The target is an ANTAR domain-containing protein from an unclassified Curtobacterium.

Target sequence: MSALTPSTQLALRALACQLVISVAKGKEGQDEAQVLMNAVLLGEGPDALAQLAVEAADIARSAFDRHLDRDIWVGALRDEMARCELAGDLEEFDGRL

Starting binder sequence: NEEELREEFIEVFEAVASLVVQKIQKARSEGGGVSDEVIDELLELVSEIAEELKDRFPPEDVDFLKRSAKLFISLAKRRRKKS

Folding the sequences together gives this model.
Amino acid sequence: MSALTPSTQLALRALACQLVISVAKGKEGQDEAQVLMNAVLLGEGPDALAQLAVEAADIARSAFDRHLDRDIWVGALRDEMARCELAGDLEEFDGRL
Amino acid sequence: NEEELREEFIEVFEAVASLVVQKIQKARSEGGGVSDEVIDELLELVSEIAEELKDRFPPEDVDFLKRSAKLFISLAKRRRKKS
């Protein structure tokens, strides 16, 4: 797969905006987001899908930086990671005999 | 009801996305690539489909579908091989 041009990255960023708008609708929007991601994967390949994810993450970073100091929102994300890990461990433990 | 209409919209959106992807893949495989003529045909097709959907679905959903399809076509245009 060839490297992505700046023009392609901009097109993927525009699609990432649509992706973020879809997920902002909550669970109702997850199906829309899946349609967008599948179209990018099937039509443009895994490198384009990977860049779509990078663009969406950068949109989130930009929004966080606009409103919070970086150390604060990075800390909040690390707290969320810890909560996800604990919840996953509890689900696996609850399922064991 | 609103939940059934929403589910129907998602099915239509998936079908339109698949159609656009298939036409782009076919154009790439047939040696001519994603020419300006293919792009124009796809944009016209999306516009015609969006007009038909306006009678069935809320305008904000049809607009979202139309914008998404046009953005995907633009992405395909920027990744085409140029002579």
């Amino acid at each position: 797969m060839s490297a992505l041009t700046p023009s392609t990255q901009l097109a993927l960023r525009a699609l990432a905006c649509q992706l973020v708008i879809s997920v902002a609708k909550g669970k109702e929007g997850q199906d829309e987001a899946q349609v967008l991601m599948n179209a990018v994967l099937l039509g443009e390949g895994p490198d384009a899908l990977a860049q779509l994810a990078v663009e969406a993450a950068d949109i989130a970073r930009s929004a966080f930086d606009r409103h919070l100091d970086r150390d604060i929102w990075v800390g909040a994300l690390r707290d969320e990671m810890a909560r996800c890990e604990l919840a996953g461990d509890l689900e696996e433990f609850d399922g064991r005999l | 009801n609103e939940e059934e209409l929403r589910e129907e919209f998602i099915e239509v959106f998936e079908a339109v996305a698949s159609l656009v992807v298939q036409k782009i893949q076919k154009a790439r495989s047939e040696g001519g690539g994603v020419s300006d003529e293919v792009i124009d045909e796809l944009l016209e097709l999306v516009s015609e489909i969006a007009e038909e959907l306006k009678d069935r679905f809320p305008p904000e959903d049809v607009d979202f579908l139309k914008r998404s399809a046009k953005l995907f076509i633009s992405l395909a245009k920027r990744r085409r091989k140029k002579s």

Every structure and every statement about binding here comes from computation, with nothing measured.

We begin with leucine in place of Glu14, a residue in the binder's first helix that only grazes the target's Val35. The replacement is predicted to shift binding unfavorably. The mutant has no reliably modelled pose, so we cannot trace the loss to any contact. We keep Glu14.

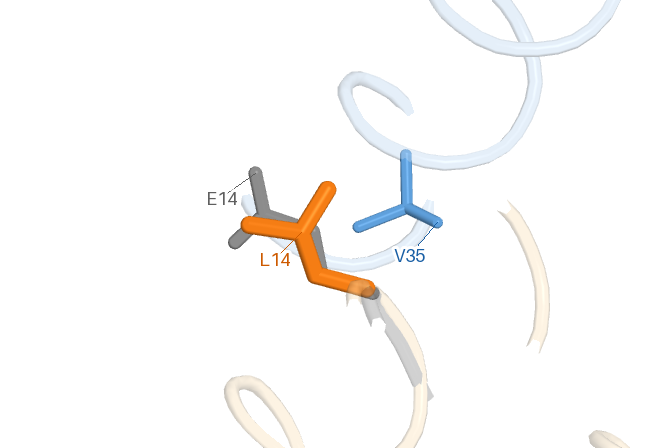
Leucine (orange) in place of the binder's Glu14 (gray), with the target's Val35 (blue). These views use one predicted model apiece and draw its polar contacts as dashes; some don't hold up in repeat predictions, and the text doesn't count them.

The next mutant has serine in place of Arg78, in the third helix. The arginine rests on the target's Ser7 and hydrogen-bonds to its backbone, while its own backbone bonds to Thr8. The modelled interface after this replacement is much more stable. Serine keeps the backbone bond, lies against both Ser7 and Thr8, and adds a side-chain hydrogen bond to Thr8. Nearby, the binder's Phe72 moves from Val40 and Glu44 of the target onto Leu15. A short hydroxyl side chain probably suits this polar spot better than a long, flexible one. This mutant becomes the working design.

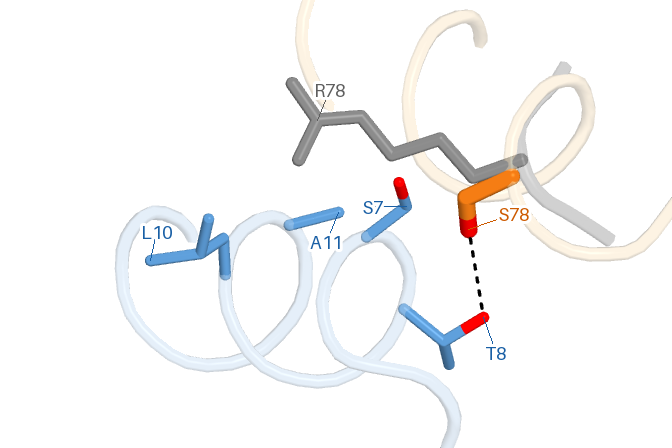
Serine in place of Arg78, with target residues Ser7, Thr8, Leu10 and Ala11.

Now consider tryptophan in place of Phe64, also in the third helix. The phenylalanine sits against the target's Gln18, Ile21, Glu32 and Leu36, and its backbone hydrogen-bonds to Gln18. The predicted verdict is a loss. Tryptophan retains only the contact with Glu32, and the binder's Phe13 also comes away from Leu36. The larger ring seems to fit poorly where phenylalanine nestles, so Phe64 stays.

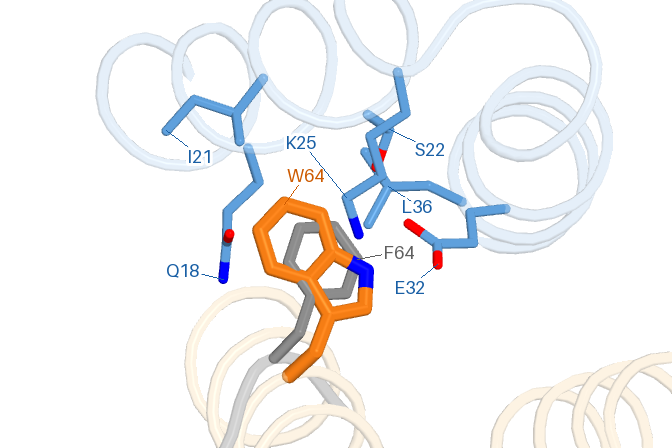
Tryptophan in place of Phe64, with target residues Gln18, Ile21, Ser22, Lys25, Glu32 and Leu36.

Next comes tyrosine in place of Ser78, which touches the target's Ser7 and Thr8 and hydrogen-bonds to the latter. This binder is expected to stick far less well than the working design. The ring covers Ser7 and Thr8 and reaches Ala11, but the hydrogen bonds to Thr8 vanish, and the binder's Leu75 leaves the target's Val40. Tyrosine has a hydroxyl too, but presumably holds it too far out to do serine's job. We keep the serine.

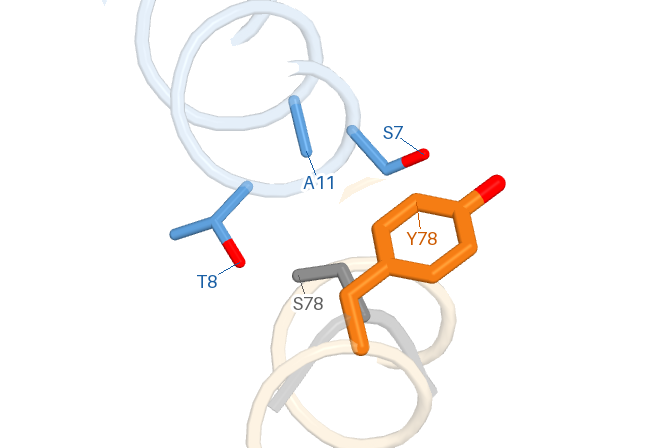
Tyrosine in place of Ser78, with target residues Ser7, Thr8 and Ala11.

Take glutamate in place of Ala76, a third-helix residue that just brushes the target's Glu44. Once it is introduced, the predicted interaction weakens. The new side chain lies against Glu44, bringing negative charges together, and the binder's Phe64 loses its backbone bond to the target's Gln18. Repulsion may contribute, as may the added bulk. Ala76 remains.

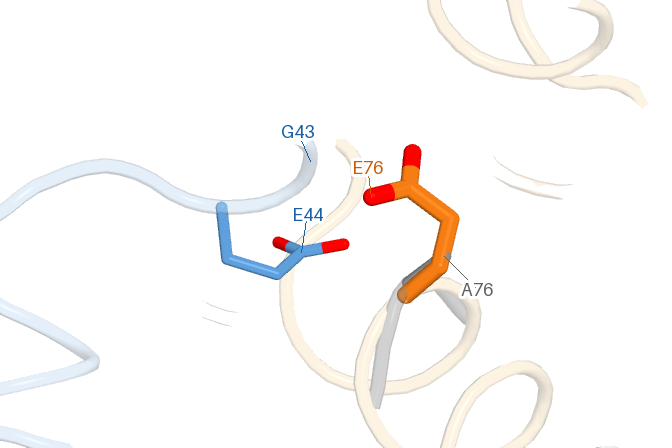
Glutamate in place of Ala76, with target residues Gly43 and Glu44.

Back in the first helix, we look at tyrosine in place of Phe9, which has only a glancing contact with the target's Glu32. The replacement shifts predicted binding favorably. Tyrosine touches Glu32 just as lightly, and the binder's Arg6 stops leaning on the target's Glu28, so the contacts do not explain the gain. A hydroxyl is at least a chemically reasonable neighbor for a carboxylate. Tyr9 joins Ser78 in the working design.

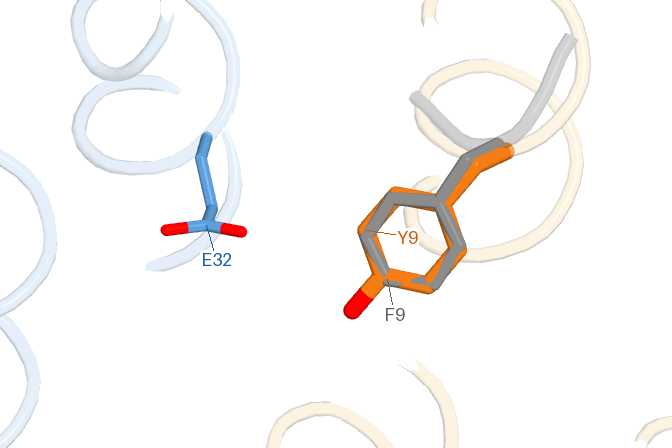
Tyrosine in place of Phe9, with the target's Glu32.

The following mutant carries isoleucine in place of Leu65, a third-helix residue with no lasting contact with the target. The resulting interface is computed to be more stable. Isoleucine does not engage the target either, but the binder's Tyr9 now hydrogen-bonds to the target's Glu32. The effect is probably indirect: moving the side chain's branch point may adjust how the binder's helices sit together. Ile65 is carried forward.

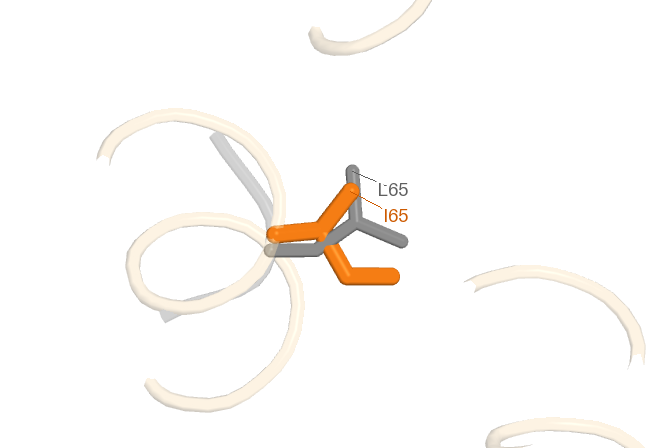
Isoleucine in place of Leu65, with no target residue near enough to show.

With Tyr9 and Ile65 present, we revisit tryptophan in place of Phe64. The phenylalanine still touches the target's Gln18, Ile21, Glu32 and Leu36, with its backbone bonded to Gln18. The computed verdict is a loss. This time tryptophan holds on to Gln18, Ile21 and Glu32, and even hydrogen-bonds to Glu32. Yet both tryptophan mutants give up the Leu36 contact and the backbone bond to Gln18, which suggests that these matter more than the new bond. Phe64 is retained.

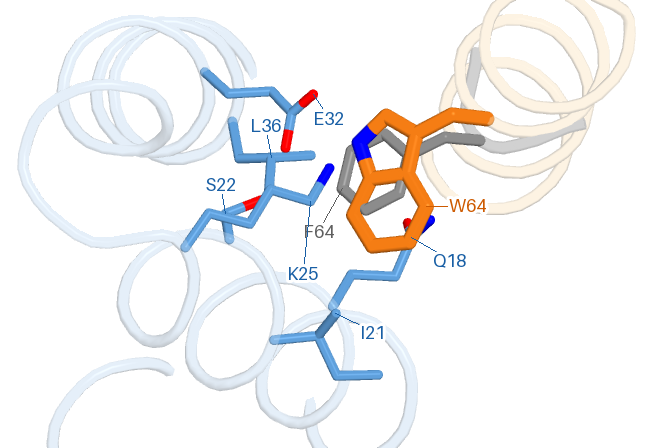
Tryptophan in place of Phe64, with the target's Gln18, Ile21, Ser22, Lys25, Glu32 and Leu36.

Near the binder's C-terminus we have aspartate in place of Lys82, a loop residue that makes no consistent contact with the target. This binder is predicted to stick about as well as the working design. Aspartate rests on the target's Thr5 and hydrogen-bonds to Thr5 and Thr8. Such bonds at a chain end may be worth little because they compete with water and restrain a mobile segment. The replacement is not adopted.

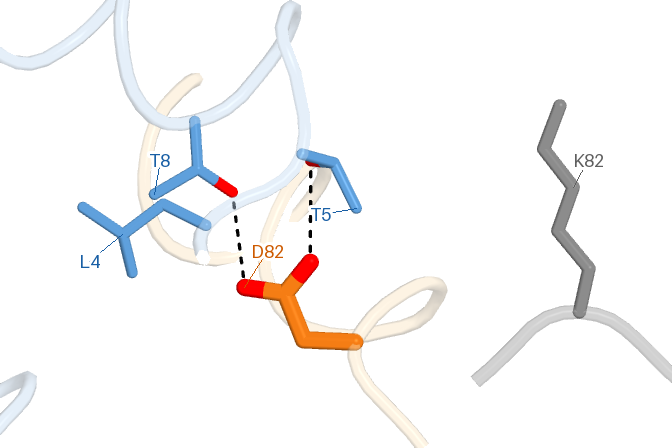
Aspartate in place of Lys82, with the old binder overlaid on the new pose and target residues Leu4, Thr5 and Thr8.

At the other end of the chain is histidine in place of Arg6. This first-helix arginine hydrogen-bonds to the backbone of the target's Glu28 and lies near the similarly charged Lys25. With histidine introduced, the modelled interaction persists essentially unaltered. The bond to Glu28 survives, the ring settles against that residue, and the pairing of positive charges disappears. That repulsion apparently costs little, or its relief is offset by something else. Arg6 stays.

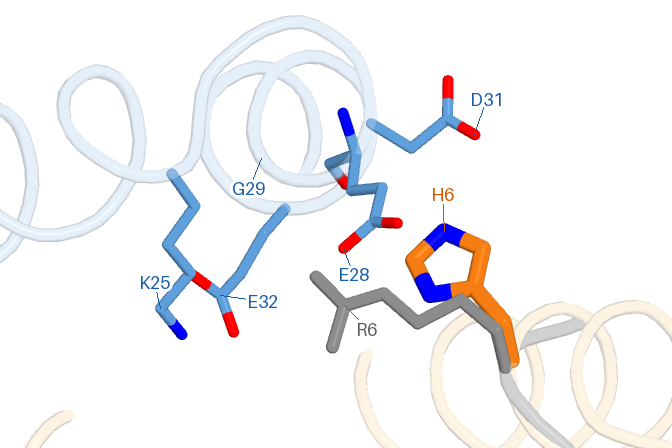
Histidine in place of Arg6, with target residues Lys25, Glu28, Gly29, Asp31 and Glu32.

Now take leucine in place of Tyr9, whose side chain hydrogen-bonds to the target's Glu32. The predicted shift in binding is strongly unfavorable. Leucine has no persistent contact with the target. The binder's Arg6 moves onto Glu32, but its Phe13 leaves that residue and its Phe64 leaves Leu36. Tyrosine may therefore both supply a hydrogen bond and help position the other aromatic side chains. We keep it.

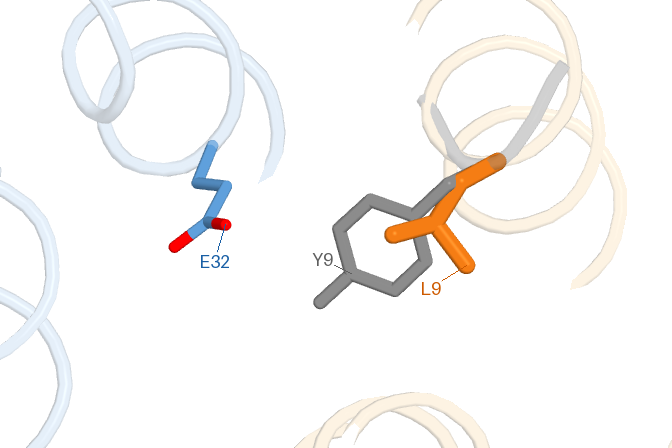
Leucine in place of Tyr9, with the target's Glu32.

The next replacement is leucine in place of Ala76, the residue that skims the target's Glu44. The interface is predicted to be much less stable. Leucine presses on the target's Gly43 and Glu44, while the binder's Ser78 loses its backbone bond to Thr8 and its Arg79 loses its bond to the backbone of Glu44. Since an uncharged side chain does even more harm than glutamate, limited room is the likelier common explanation. Alanine stays.

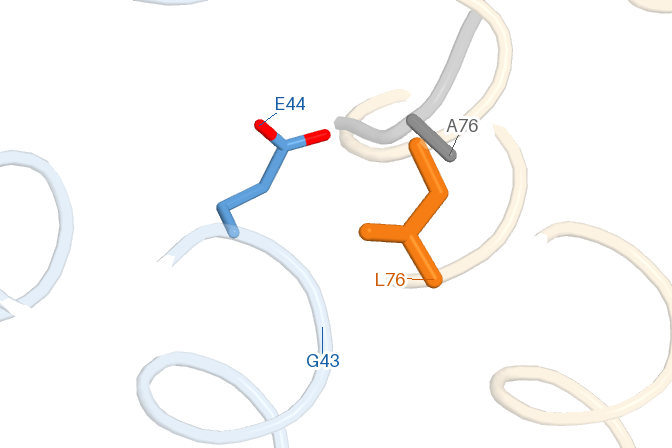
Leucine in place of Ala76, with target residues Gly43 and Glu44.

Consider glutamate in place of Tyr9, again the hydrogen-bonding partner of the target's Glu32. The prediction comes out as a loss. Glutamate finds no stable contact, and the binder's Phe64 lets go of the target's Leu36, as it does in the leucine mutant. One charged carboxylate cannot donate a hydrogen bond to another, and neither glutamate nor leucine supplies a ring. Together these mutants suggest a preference for an aromatic donor, and Tyr9 remains.

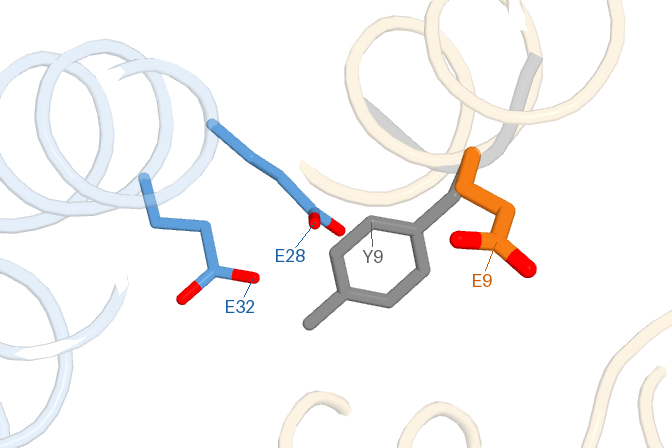
Glutamate in place of Tyr9, with target residues Glu28 and Glu32.

In the third helix we turn to tyrosine in place of Phe72, which lies on the target's Leu15, Leu36 and Ala39. The mutant is expected to stick less well than the working design. Tyrosine touches the same residues, and the binder's Ser68 and Leu71 gain contacts with the target's Gln18, but Phe64 slips off Leu36. The likely cost is a hydroxyl brought into a nonpolar patch with no hydrogen-bonding partner. We keep Phe72.

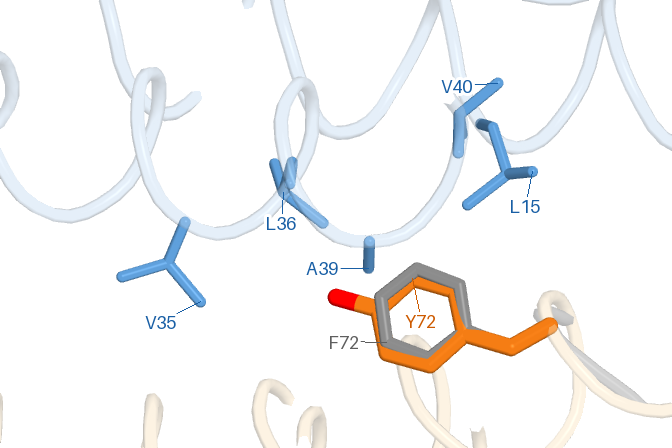
Tyrosine in place of Phe72, with target residues Leu15, Val35, Leu36, Ala39 and Val40.

Another mutant has glutamate in place of Phe72, over the same target residues, Leu15, Leu36 and Ala39. Once it is introduced, the computed interaction weakens. Glutamate touches only Ala39, abandoning both leucines. As with tyrosine, a polar group seems ill suited to this hydrophobic surface, and here the ring is lost as well. The working design is unchanged.

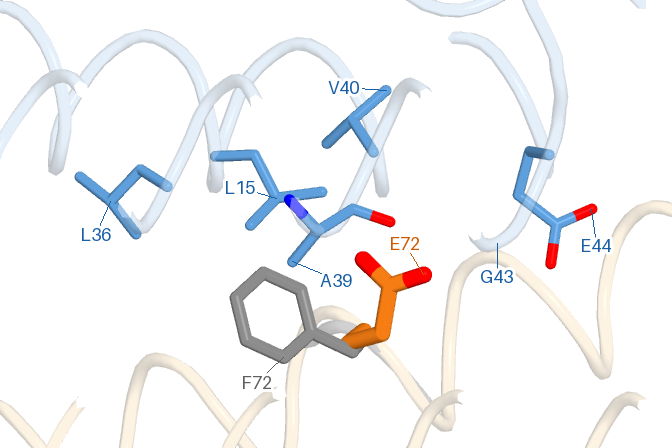
Glutamate in place of Phe72, with target residues Leu15, Leu36, Ala39, Val40, Gly43 and Glu44.

Now we examine arginine in place of Ser78, restoring the starting residue where serine touches the target's Ser7 and Thr8 and hydrogen-bonds to Thr8. The replacement is predicted to shift binding unfavorably. Arginine bonds to the backbone of Ser7 and spreads across Ser7, Thr8 and Ala11. Like tyrosine, however, it forfeits the hydrogen bonds to Thr8, and the binder's Leu75 parts from the target's Val40. A close fit to Thr8 appears to count for more than broad coverage, so Ser78 stays.

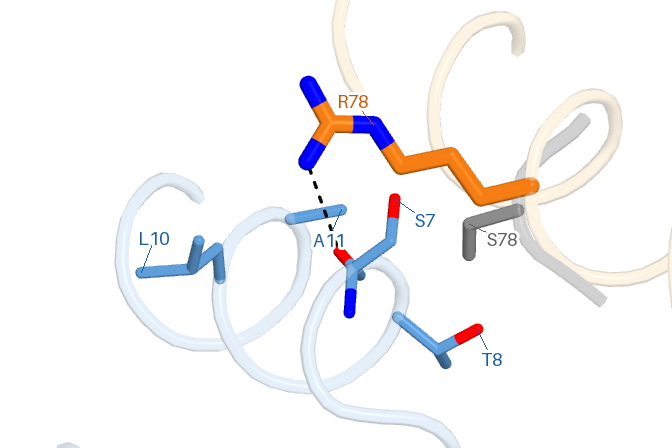
Arginine in place of Ser78, with target residues Ser7, Thr8, Leu10 and Ala11.

The best design overall has serine in place of Arg78, tyrosine in place of Phe9 and isoleucine in place of Leu65. It is predicted to bind far better than the starting binder, and its interface is modelled with confidence.

Final binder sequence: NEEELREEYIEVFEAVASLVVQKIQKARSEGGGVSDEVIDELLELVSEIAEELKDRFPPEDVDFIKRSAKLFISLAKSRRKKS

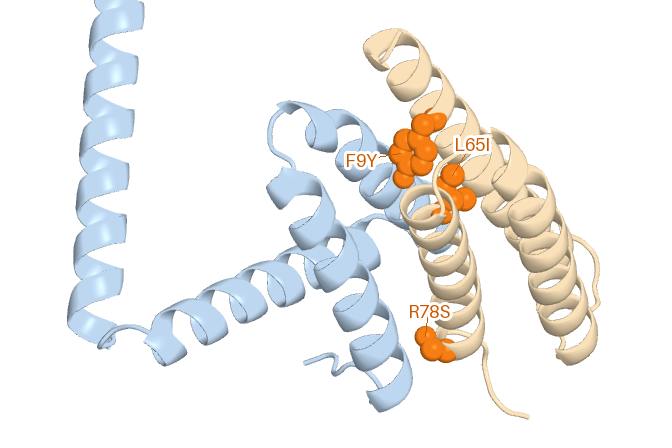
The final complex, with the target pale blue, the binder pale orange and the side chains that differ from the start as orange spheres.

For this target, the predictions favor a well-fitted hydrophobic center bordered by polar contacts. The binder's Phe64 and Phe72 cover the target's Leu15, Gln18, Ile21, Leu36 and Ala39, and phenylalanine does better than each alternative tried at these positions. Binder residues Ile10, Phe13, Val21, Leu71 and Leu75 extend the packing, while Gln25 and Ser68 supply hydrogen bonds. The binder's Arg28 and Arg79 form salt bridges with the target's Glu44, and Arg79 also pairs with Asp47. None of these supporting positions is varied, so their importance is inferred from the structure alone.

Around that center, the predictions favor a small hydroxyl side chain at binder position 78 for the target's Thr8, tyrosine at 9 for its Glu32, and alanine at 76 beside its Glu44. They also prefer isoleucine to leucine at 65, away from the target, and are indifferent to the replacements tried at 6 and 82. They argue against bulk at 76 and 78, tryptophan at 64, polar groups at 72, loss of the ring at 9, and leucine at 14. Extra contacts alone do not ensure a predicted gain, especially when they come at the expense of the hydrogen bonds to the target's Thr8 or the packing on its Leu36.